Side-chain swaps in a minibinder against thrombopoietin

The target is thrombopoietin from Euteleosteomorpha: MALSRLLLLCMVASEVRDAETRPIDFVCDRESRRDMNTVAEMEAALADCDALKTLPSPIQLPCIKVHKASWERKLAQEKRGDIAASLGALYGSVRVVKTQSQPGCASALLERLERTVNNYLHIVTHLDIRGSGESPLLSCTPQSTQSLSTVLWTFSRLITGKLEWLMADLTHGCP

The starting minibinder is: SLSPTQKFFKFLSEQLDKNEERFDEKFEEIQKEHPNLSEYEQKRRLARFIYYFLLNNDESYPEFIKLSKDFLEEQRELAKQ

Predicted structure:
């Protein structure tokens, strides 16, 4: 019993180490992808934070609208590039807004969002995808918003849409 | 005084105790969904869930991040010898 508990603690510590140096087995573990998506918790925290009614400066929204046929014809590295560009722009915008926010619920929530976006960006950019080629740039004209609610909604749609579709493309080698 | 590793494992142990019911429930789900995996592999999936749970939980998040960062820095220091 003590050995089994110690083993579990070591396994959790191992997940912490793996997250820093290389991607978790993100492609093959749908349950972990579901558990990693914390947007609902951030939306709940936003509802309790009046200070974030309007952001001090705009955040650039990820491109979530996709033409089905065009997306399906993209190579995996092109899909990765599209998603990484969206996450990168979001990450940069959130960092700027965080530096403009007062300590309190606003700063805490923006820090959480910044970390979450960066975690996804790190995973996406370290996917083992064959081929190298410049990704076509954005599939949409980027828009910006001062509504953190809109940012969270759009971020969740990127995770459950384009990102999940890319993971589906990559699962053929999973047990 | 406790080392960064000792503080981190103490924190994780406290989180296992605090959230025992939720983690037991999740382990049962894993066993039901993946009955052919060994218990070791089932526990590894549970460990991944616990990792994300601590990242998502507002009460645990600040301390989890601080202690995990200190833990990782100690690990890197040890690897330099």
């Amino acid at each position: 019993m003590a050995l089994s508990r110690l083993l579990l603690l070591c396994m959790v510590a191992s997940e912490v180490r793996d997250a820093e140096t290389r991607p978790i087995d993100f492609v093959c573990d749908r349950e972990s992808r579901r558990d990693m998506n914390t947007v609902a918790e951030m939306e709940a925290a936003l509802a309790d934070c009046d200070a974030l009614k309007t952001l001090p400066s705009p955040i650039q929204l990820p491109c979530i609208k996709v033409h089905k046929a065009s997306w399906e014809r993209k190579l995996a590295q092109e899909k990765r590039g599209d998603i990484a560009a969206s996450l990168g722009a979001l990450y940069g915008s959130v960092r700027v807004v965080k530096t403009q926010s007062q300590p309190g619920c606003a700063s805490a929530l923006l820090e959480r969002l910044e970390r979450t976006v960066n975690n996804y960006l790190h995973i996406v950019t370290h996917l083992d995808i064959r081929g190298s080629g410049e990704s076509p740039l954005l599939s949409c004209t980027p828009q910006s918003t001062q509504s953190l609610s809109t940012v969270l909604w759009t971020f969740s749609r990127l995770i459950t849409g384009k990102l999940e579709w890319l993971m589906a493309d990559l699962t053929h080698g999973c047990p | 005084s406790l080392s960064p590793t000792q503080k981190f494992f103490k924190f994780l142990s406290e989180q296992l105790d605090k959230n025992e019911e939720r983690f037991d429930e999740k382990f049962e789900e894993i066993q039901k969904e993946h009955p052919n995996l060994s218990e070791y592999e089932q526990k590894r999936r549970l460990a991944r869930f616990i990792y994300y749970f601590l990242l998502n939980n507002d009460e645990s998040y600040p301390e989890f991040i601080k202690l995990s960062k200190d833990f990782l820095e100690e690990q890197r220091e040890l690897a330099k010898q």

All structures and outcomes here are computed predictions, and none comes from an experiment.

The first variant makes the binder swaps S13A, E33K and F49Y. S13 hydrogen-bonds to target R5, E33 sits near the like-charged target E31, and F49 rests on target D35. Predicted binding is about the same, so the starting design remains the running best. A13 keeps only the backbone hydrogen bond, K33 forms a salt bridge with target E31, and Y49 still meets target D35. The gain and loss may cancel.

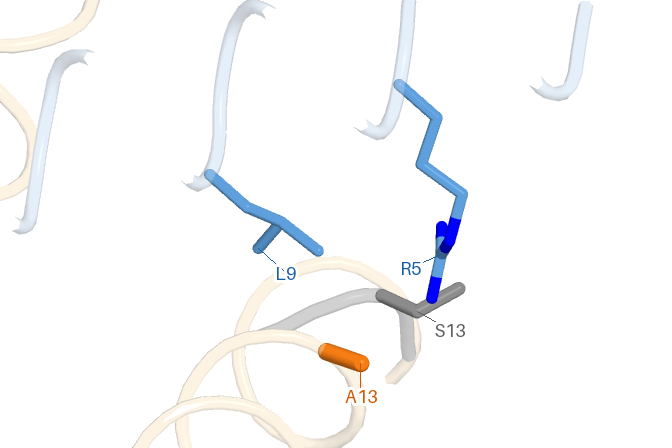
S13A beside target R5 and L9, with the old side chain gray, the new one orange and target residues blue. Each close-up shows one of several predicted models, with close polar atoms joined by dashes; the discussion ignores those that don't recur across predictions.

Next come R44K and F71Y, at positions touching target M11 and A13, respectively. The variant is a comparable predicted binder and is not kept. Both new residues retain those partners, probably because the chemistry changes little.

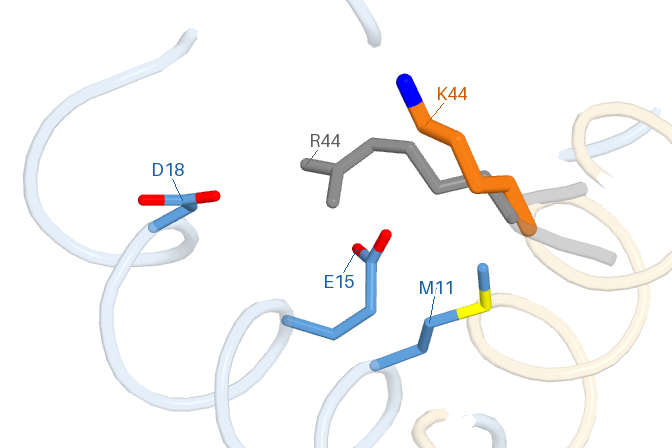
R44K with target M11, E15 and D18.

A47F replaces an alanine lying against target M11 and V12, while F49Y alters the ring on target D35. This is a far poorer predicted binder. It has no reliable bound structure to inspect, but since F49Y was tolerated earlier, crowding by F47 is the likelier cause.

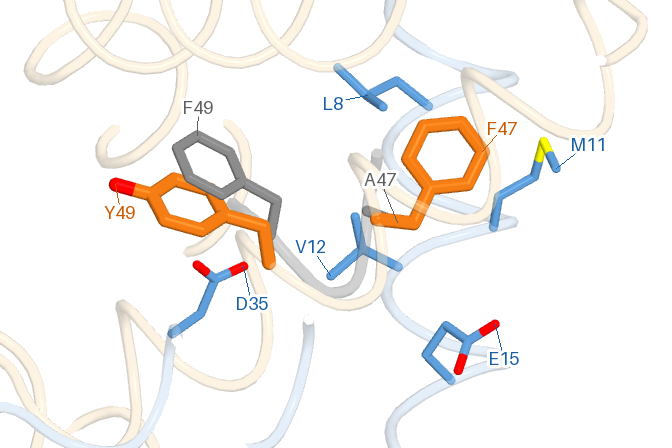
A47F and F49Y with target L8, M11, V12, E15 and D35.

A47L changes the same alanine, together with I65K and L72I. I65 has no steady partner, and L72 touches target V16, R17 and E20. The result is a far better predicted binder and becomes the running best. L47 reaches target E15 as well as M11 and V12, K65 forms a salt bridge with target E20, and I72 trades target V16 for T21. Fuller packing and the new charge pair may both contribute.

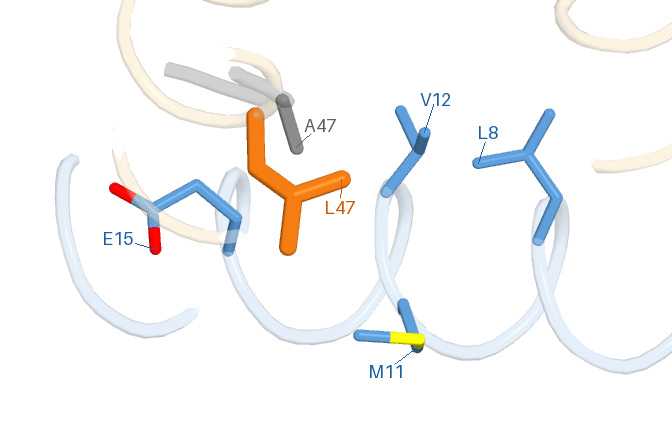
A47L with target L8, M11, V12 and E15.

On that background, R45Y removes a salt-bridge partner of target E31, N56L changes a contact with target T38, and I72Q puts an amide against target R17, E20 and T21. Predicted binding is far poorer. The binder cannot be placed with confidence, so lost charge pairing and packing are only possible explanations.

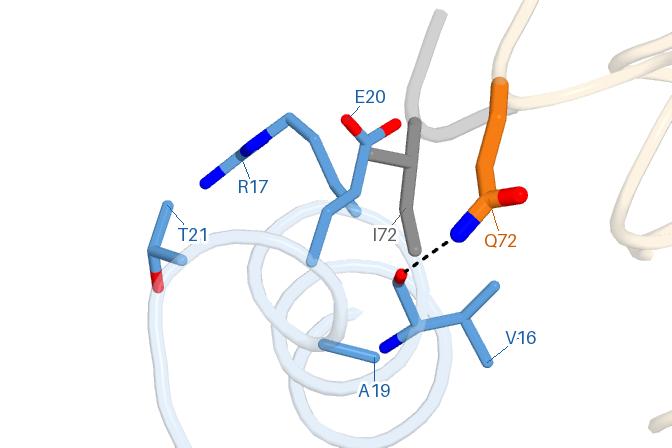
I72Q with target V16, R17, A19, E20 and T21.

Q6E, at a position without steady contact, accompanies two reversions: L47A against target M11, V12 and E15, and I72L against target R17, E20 and T21. Together they give a far poorer predicted binder. A47 no longer reaches target E15, and L72 touches target V16 and R17. K65 is still present, which suggests it cannot supply the earlier gain alone.

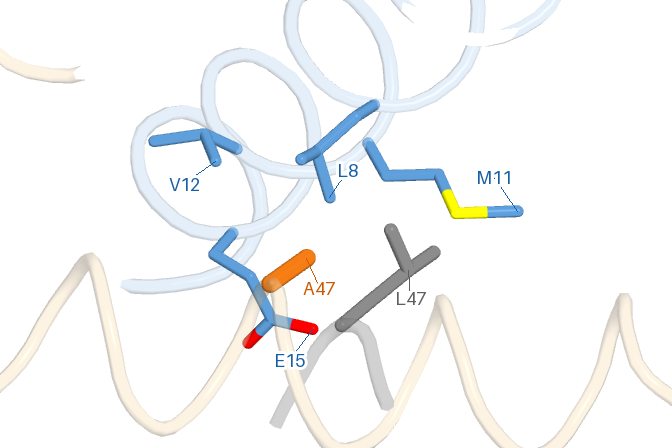
L47A with target L8, M11, V12 and E15.

L47N and I72S make those same packing positions polar, and S68E charges a residue that grazes target V16. This variant is a much poorer predicted binder, with no dependable placement. Losing hydrophobic surface or burying a charge could be responsible.

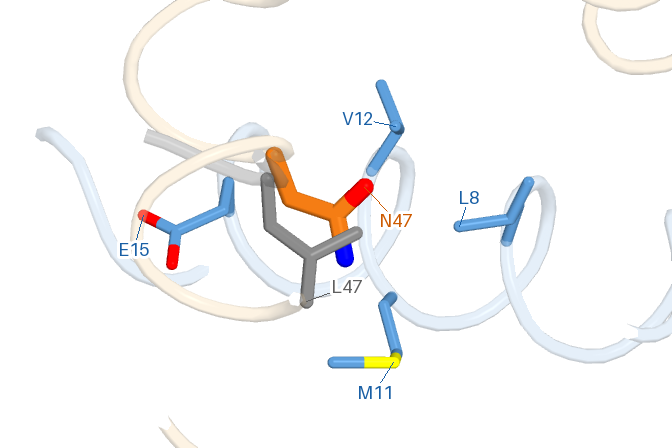
L47N with target L8, M11, V12 and E15.

Another variant pairs K43Q, where the lysine has no steady partner, with L47M over target M11, V12 and E15. Predicted binding holds level, and the running best stands. Q43 touches target L3, while M47 keeps the leucine's contacts and adds target L8. A flexible hydrophobic chain seems able to substitute for leucine.

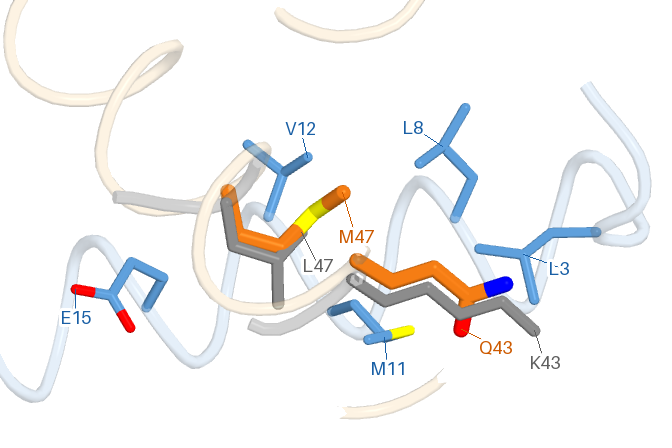
L47M and K43Q with target L3, L8, M11, V12 and E15.

R44K returns, now with Y52T. R44 only brushes target E15 and D25, and Y52 lies across target S32, D35 and M36. The pair makes a better predicted binder, and both swaps enter the running best. K44 forms a salt bridge with target E15, while T52 touches only target D35. That bridge, absent when R44K was tried on the starting design, may explain the gain, though neither swap is tested alone.

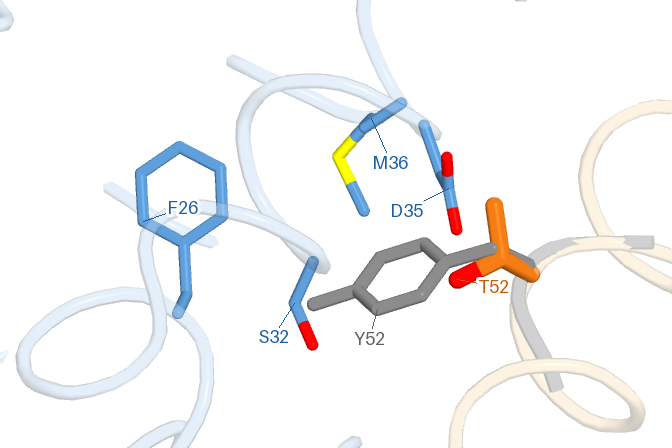
Y52T with target F26, S32, D35 and M36.

F9I, D24A and K65Q follow. F9 covers target L9, C10 and A13, D24 has no steady contact, and K65 pairs with target E20. The outcome is a far poorer predicted binder whose position on the target is uncertain. Removing both the ring and the salt bridge plausibly costs too much.

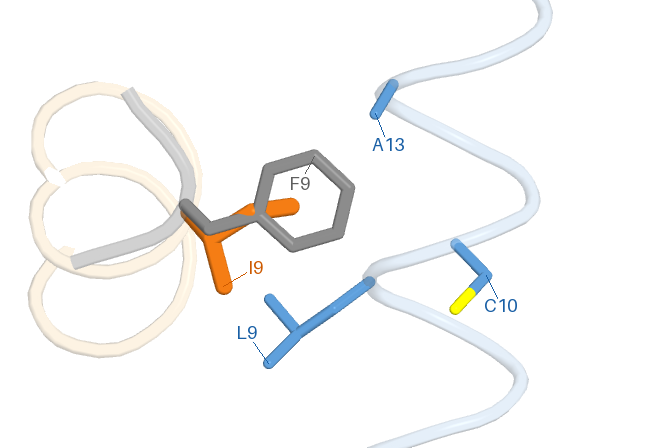
F9I with target L9, C10 and A13.

F8L shrinks a side chain on target A13 and V16, and L47A shrinks the one on target M11, V12 and E15. Predicted binding falls sharply. The binder's L8 only grazes target A13, and both A47 and K44 lose contact with target E15. Thinner packing along the target helix is the likely cause.

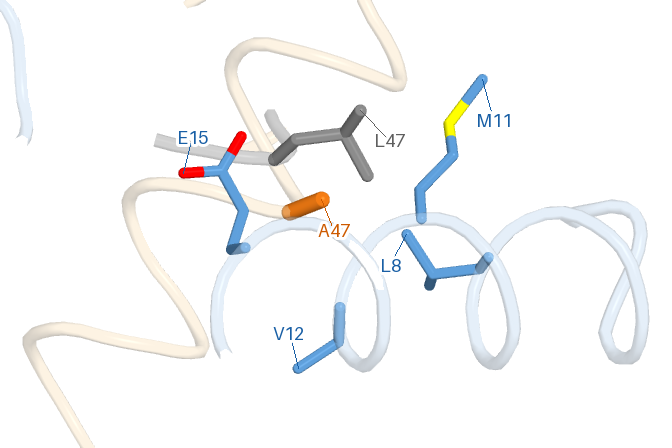
L47A with target L8, M11, V12 and E15.

F9I is tried again over target L9, C10 and A13, this time with T52F at the contact with target D35. It yields a poorer predicted binder. I9 retains only target L9, and F52 moves to target S32 and M36, while binder N56 loses its hydrogen bond to the target D35 backbone. Either swap could account for the decline.

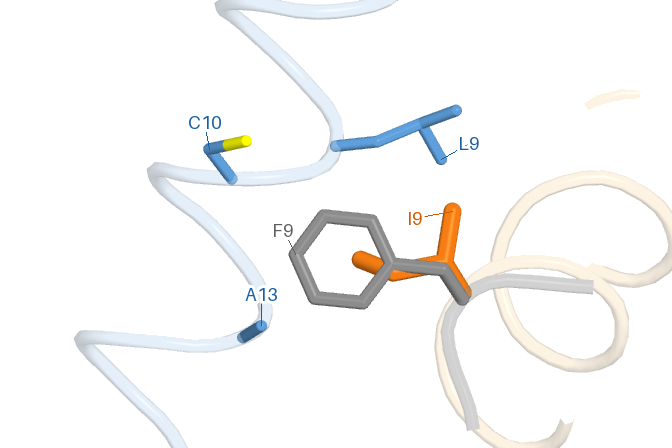
F9I with target L9, C10 and A13.

L47A, at target M11, V12 and E15, is next combined with T52Y at target D35 and with D70E, where there is no steady contact. The variant is a far poorer predicted binder. Y52 regains target S32 and M36, but A47 and K44 again lose target E15. The repeated pattern points toward position 47.

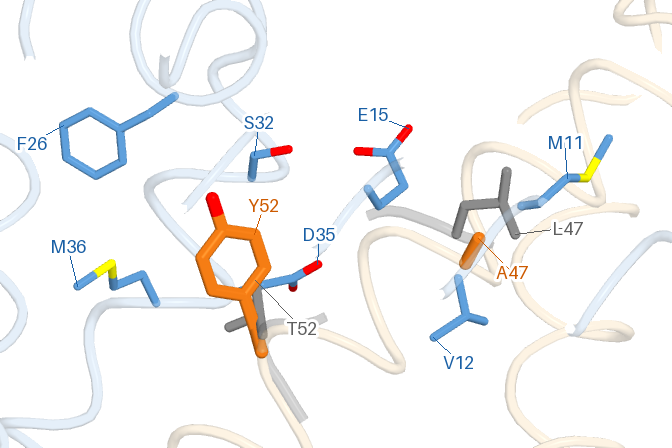
L47A and T52Y with target M11, V12, E15, S32, D35 and M36.

Y51H replaces a tyrosine that lies on target V16, A19 and E20 and hydrogen-bonds to that glutamate. I72Q accompanies it at target R17, E20 and T21. Predicted binding is much poorer, and no trustworthy complex emerges. Both swaps reduce hydrophobic character around target E20, which may loosen that region.

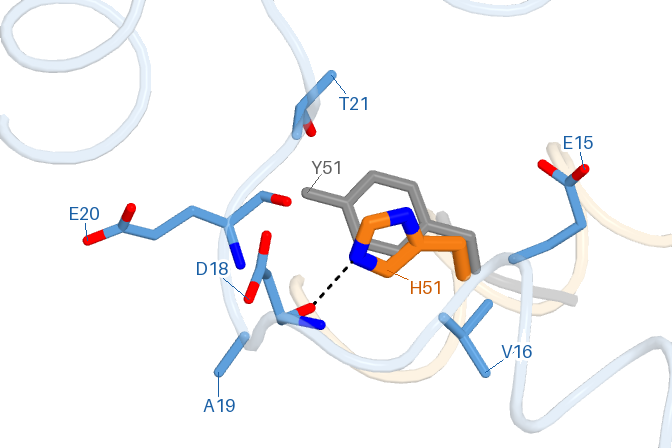
Y51H with target E15, V16, A19 and E20.

K43I, R45H and Y61D come together. K43 touches target L3, R45 pairs with target E31, and Y61 rests on target R115 and N119 while hydrogen-bonding to target N118 and N119. A far poorer predicted binder results. Its contacts cannot be read reliably, though losing the tyrosine's network or the salt bridge is a reasonable explanation.

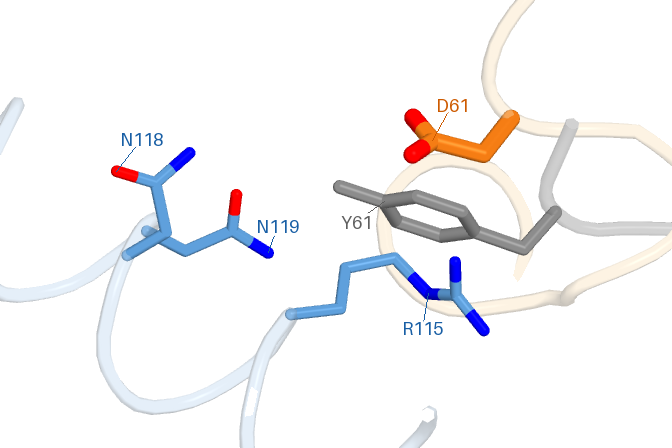
Y61D with target R115, N118 and N119.

R45Y, T52M and F71M alter the partners of target E31, D35 and A13, respectively. This too is a far poorer predicted binder without a settled placement. Both variants containing R45Y fare this way, hinting that the arginine matters, but each carries other swaps.

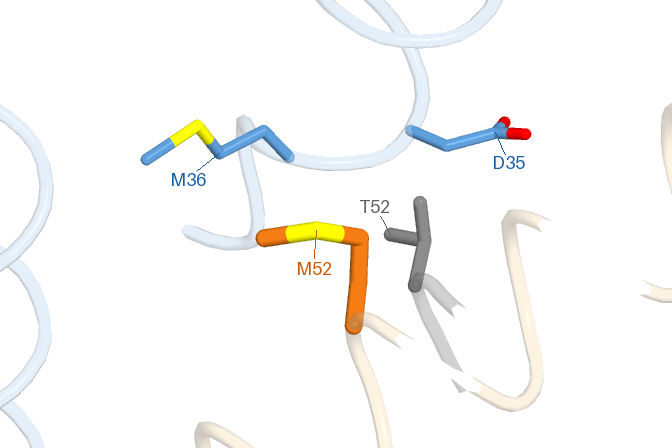
T52M with target D35 and M36.

K43R changes the residue on target L3, alongside L47A at target M11, V12 and E15. Predicted binding is far poorer than for the running best. R43 shifts to target M11, A47 falls short of target E15, and the K44 salt bridge disappears. Leucine may help seat the helix so that this bridge can form.

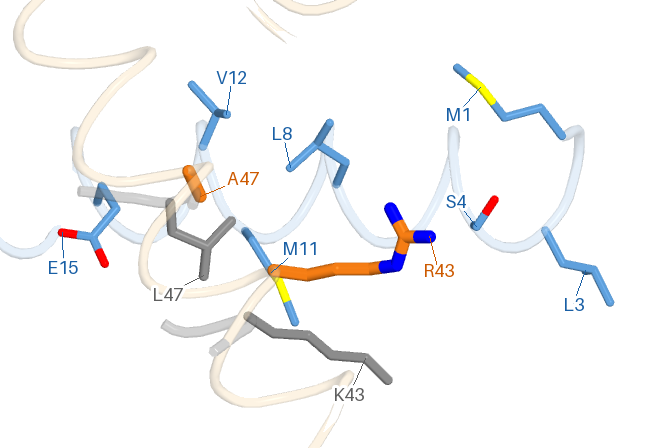
L47A and K43R with target L3, L8, M11, V12 and E15.

The best design overall carries R44K, A47L, Y52T, I65K and L72I, and is a far better predicted binder than the start: SLSPTQKFFKFLSEQLDKNEERFDEKFEEIQKEHPNLSEYEQKKRLLRFIYTFLLNNDESYPEFKKLSKDFIEEQRELAKQ

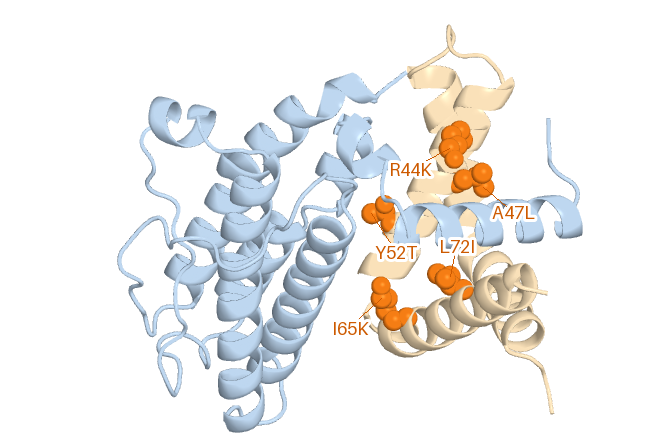
The final complex, with the target pale blue, the binder pale orange and the changed side chains as orange spheres.

The predictions favor hydrophobic coverage of the target helix from L8 to V16. The strongest evidence concerns binder position 47, where leucine or methionine spans target M11, V12 and E15. Every variant introducing alanine, asparagine or phenylalanine there is a far poorer predicted binder, although each includes other swaps. The favored design also keeps aromatic rings at binder F8, F9, Y51 and Y61, with the tyrosines adding hydrogen bonds, plus isoleucine at 72 and a small threonine at 52.

Around that core, the predictions favor complementary charges: binder K44 with target E15, binder K65 with target E20, and binder R45 with target E31. Binder D17, R48 and D58 also form modelled salt bridges but are never varied. An extra charge pair does not guarantee a gain, as the E33K variant shows. The changes to avoid are shrinking the core side chains, making them polar, putting a bulky ring at 47, and removing the positive charges at 45 and 65.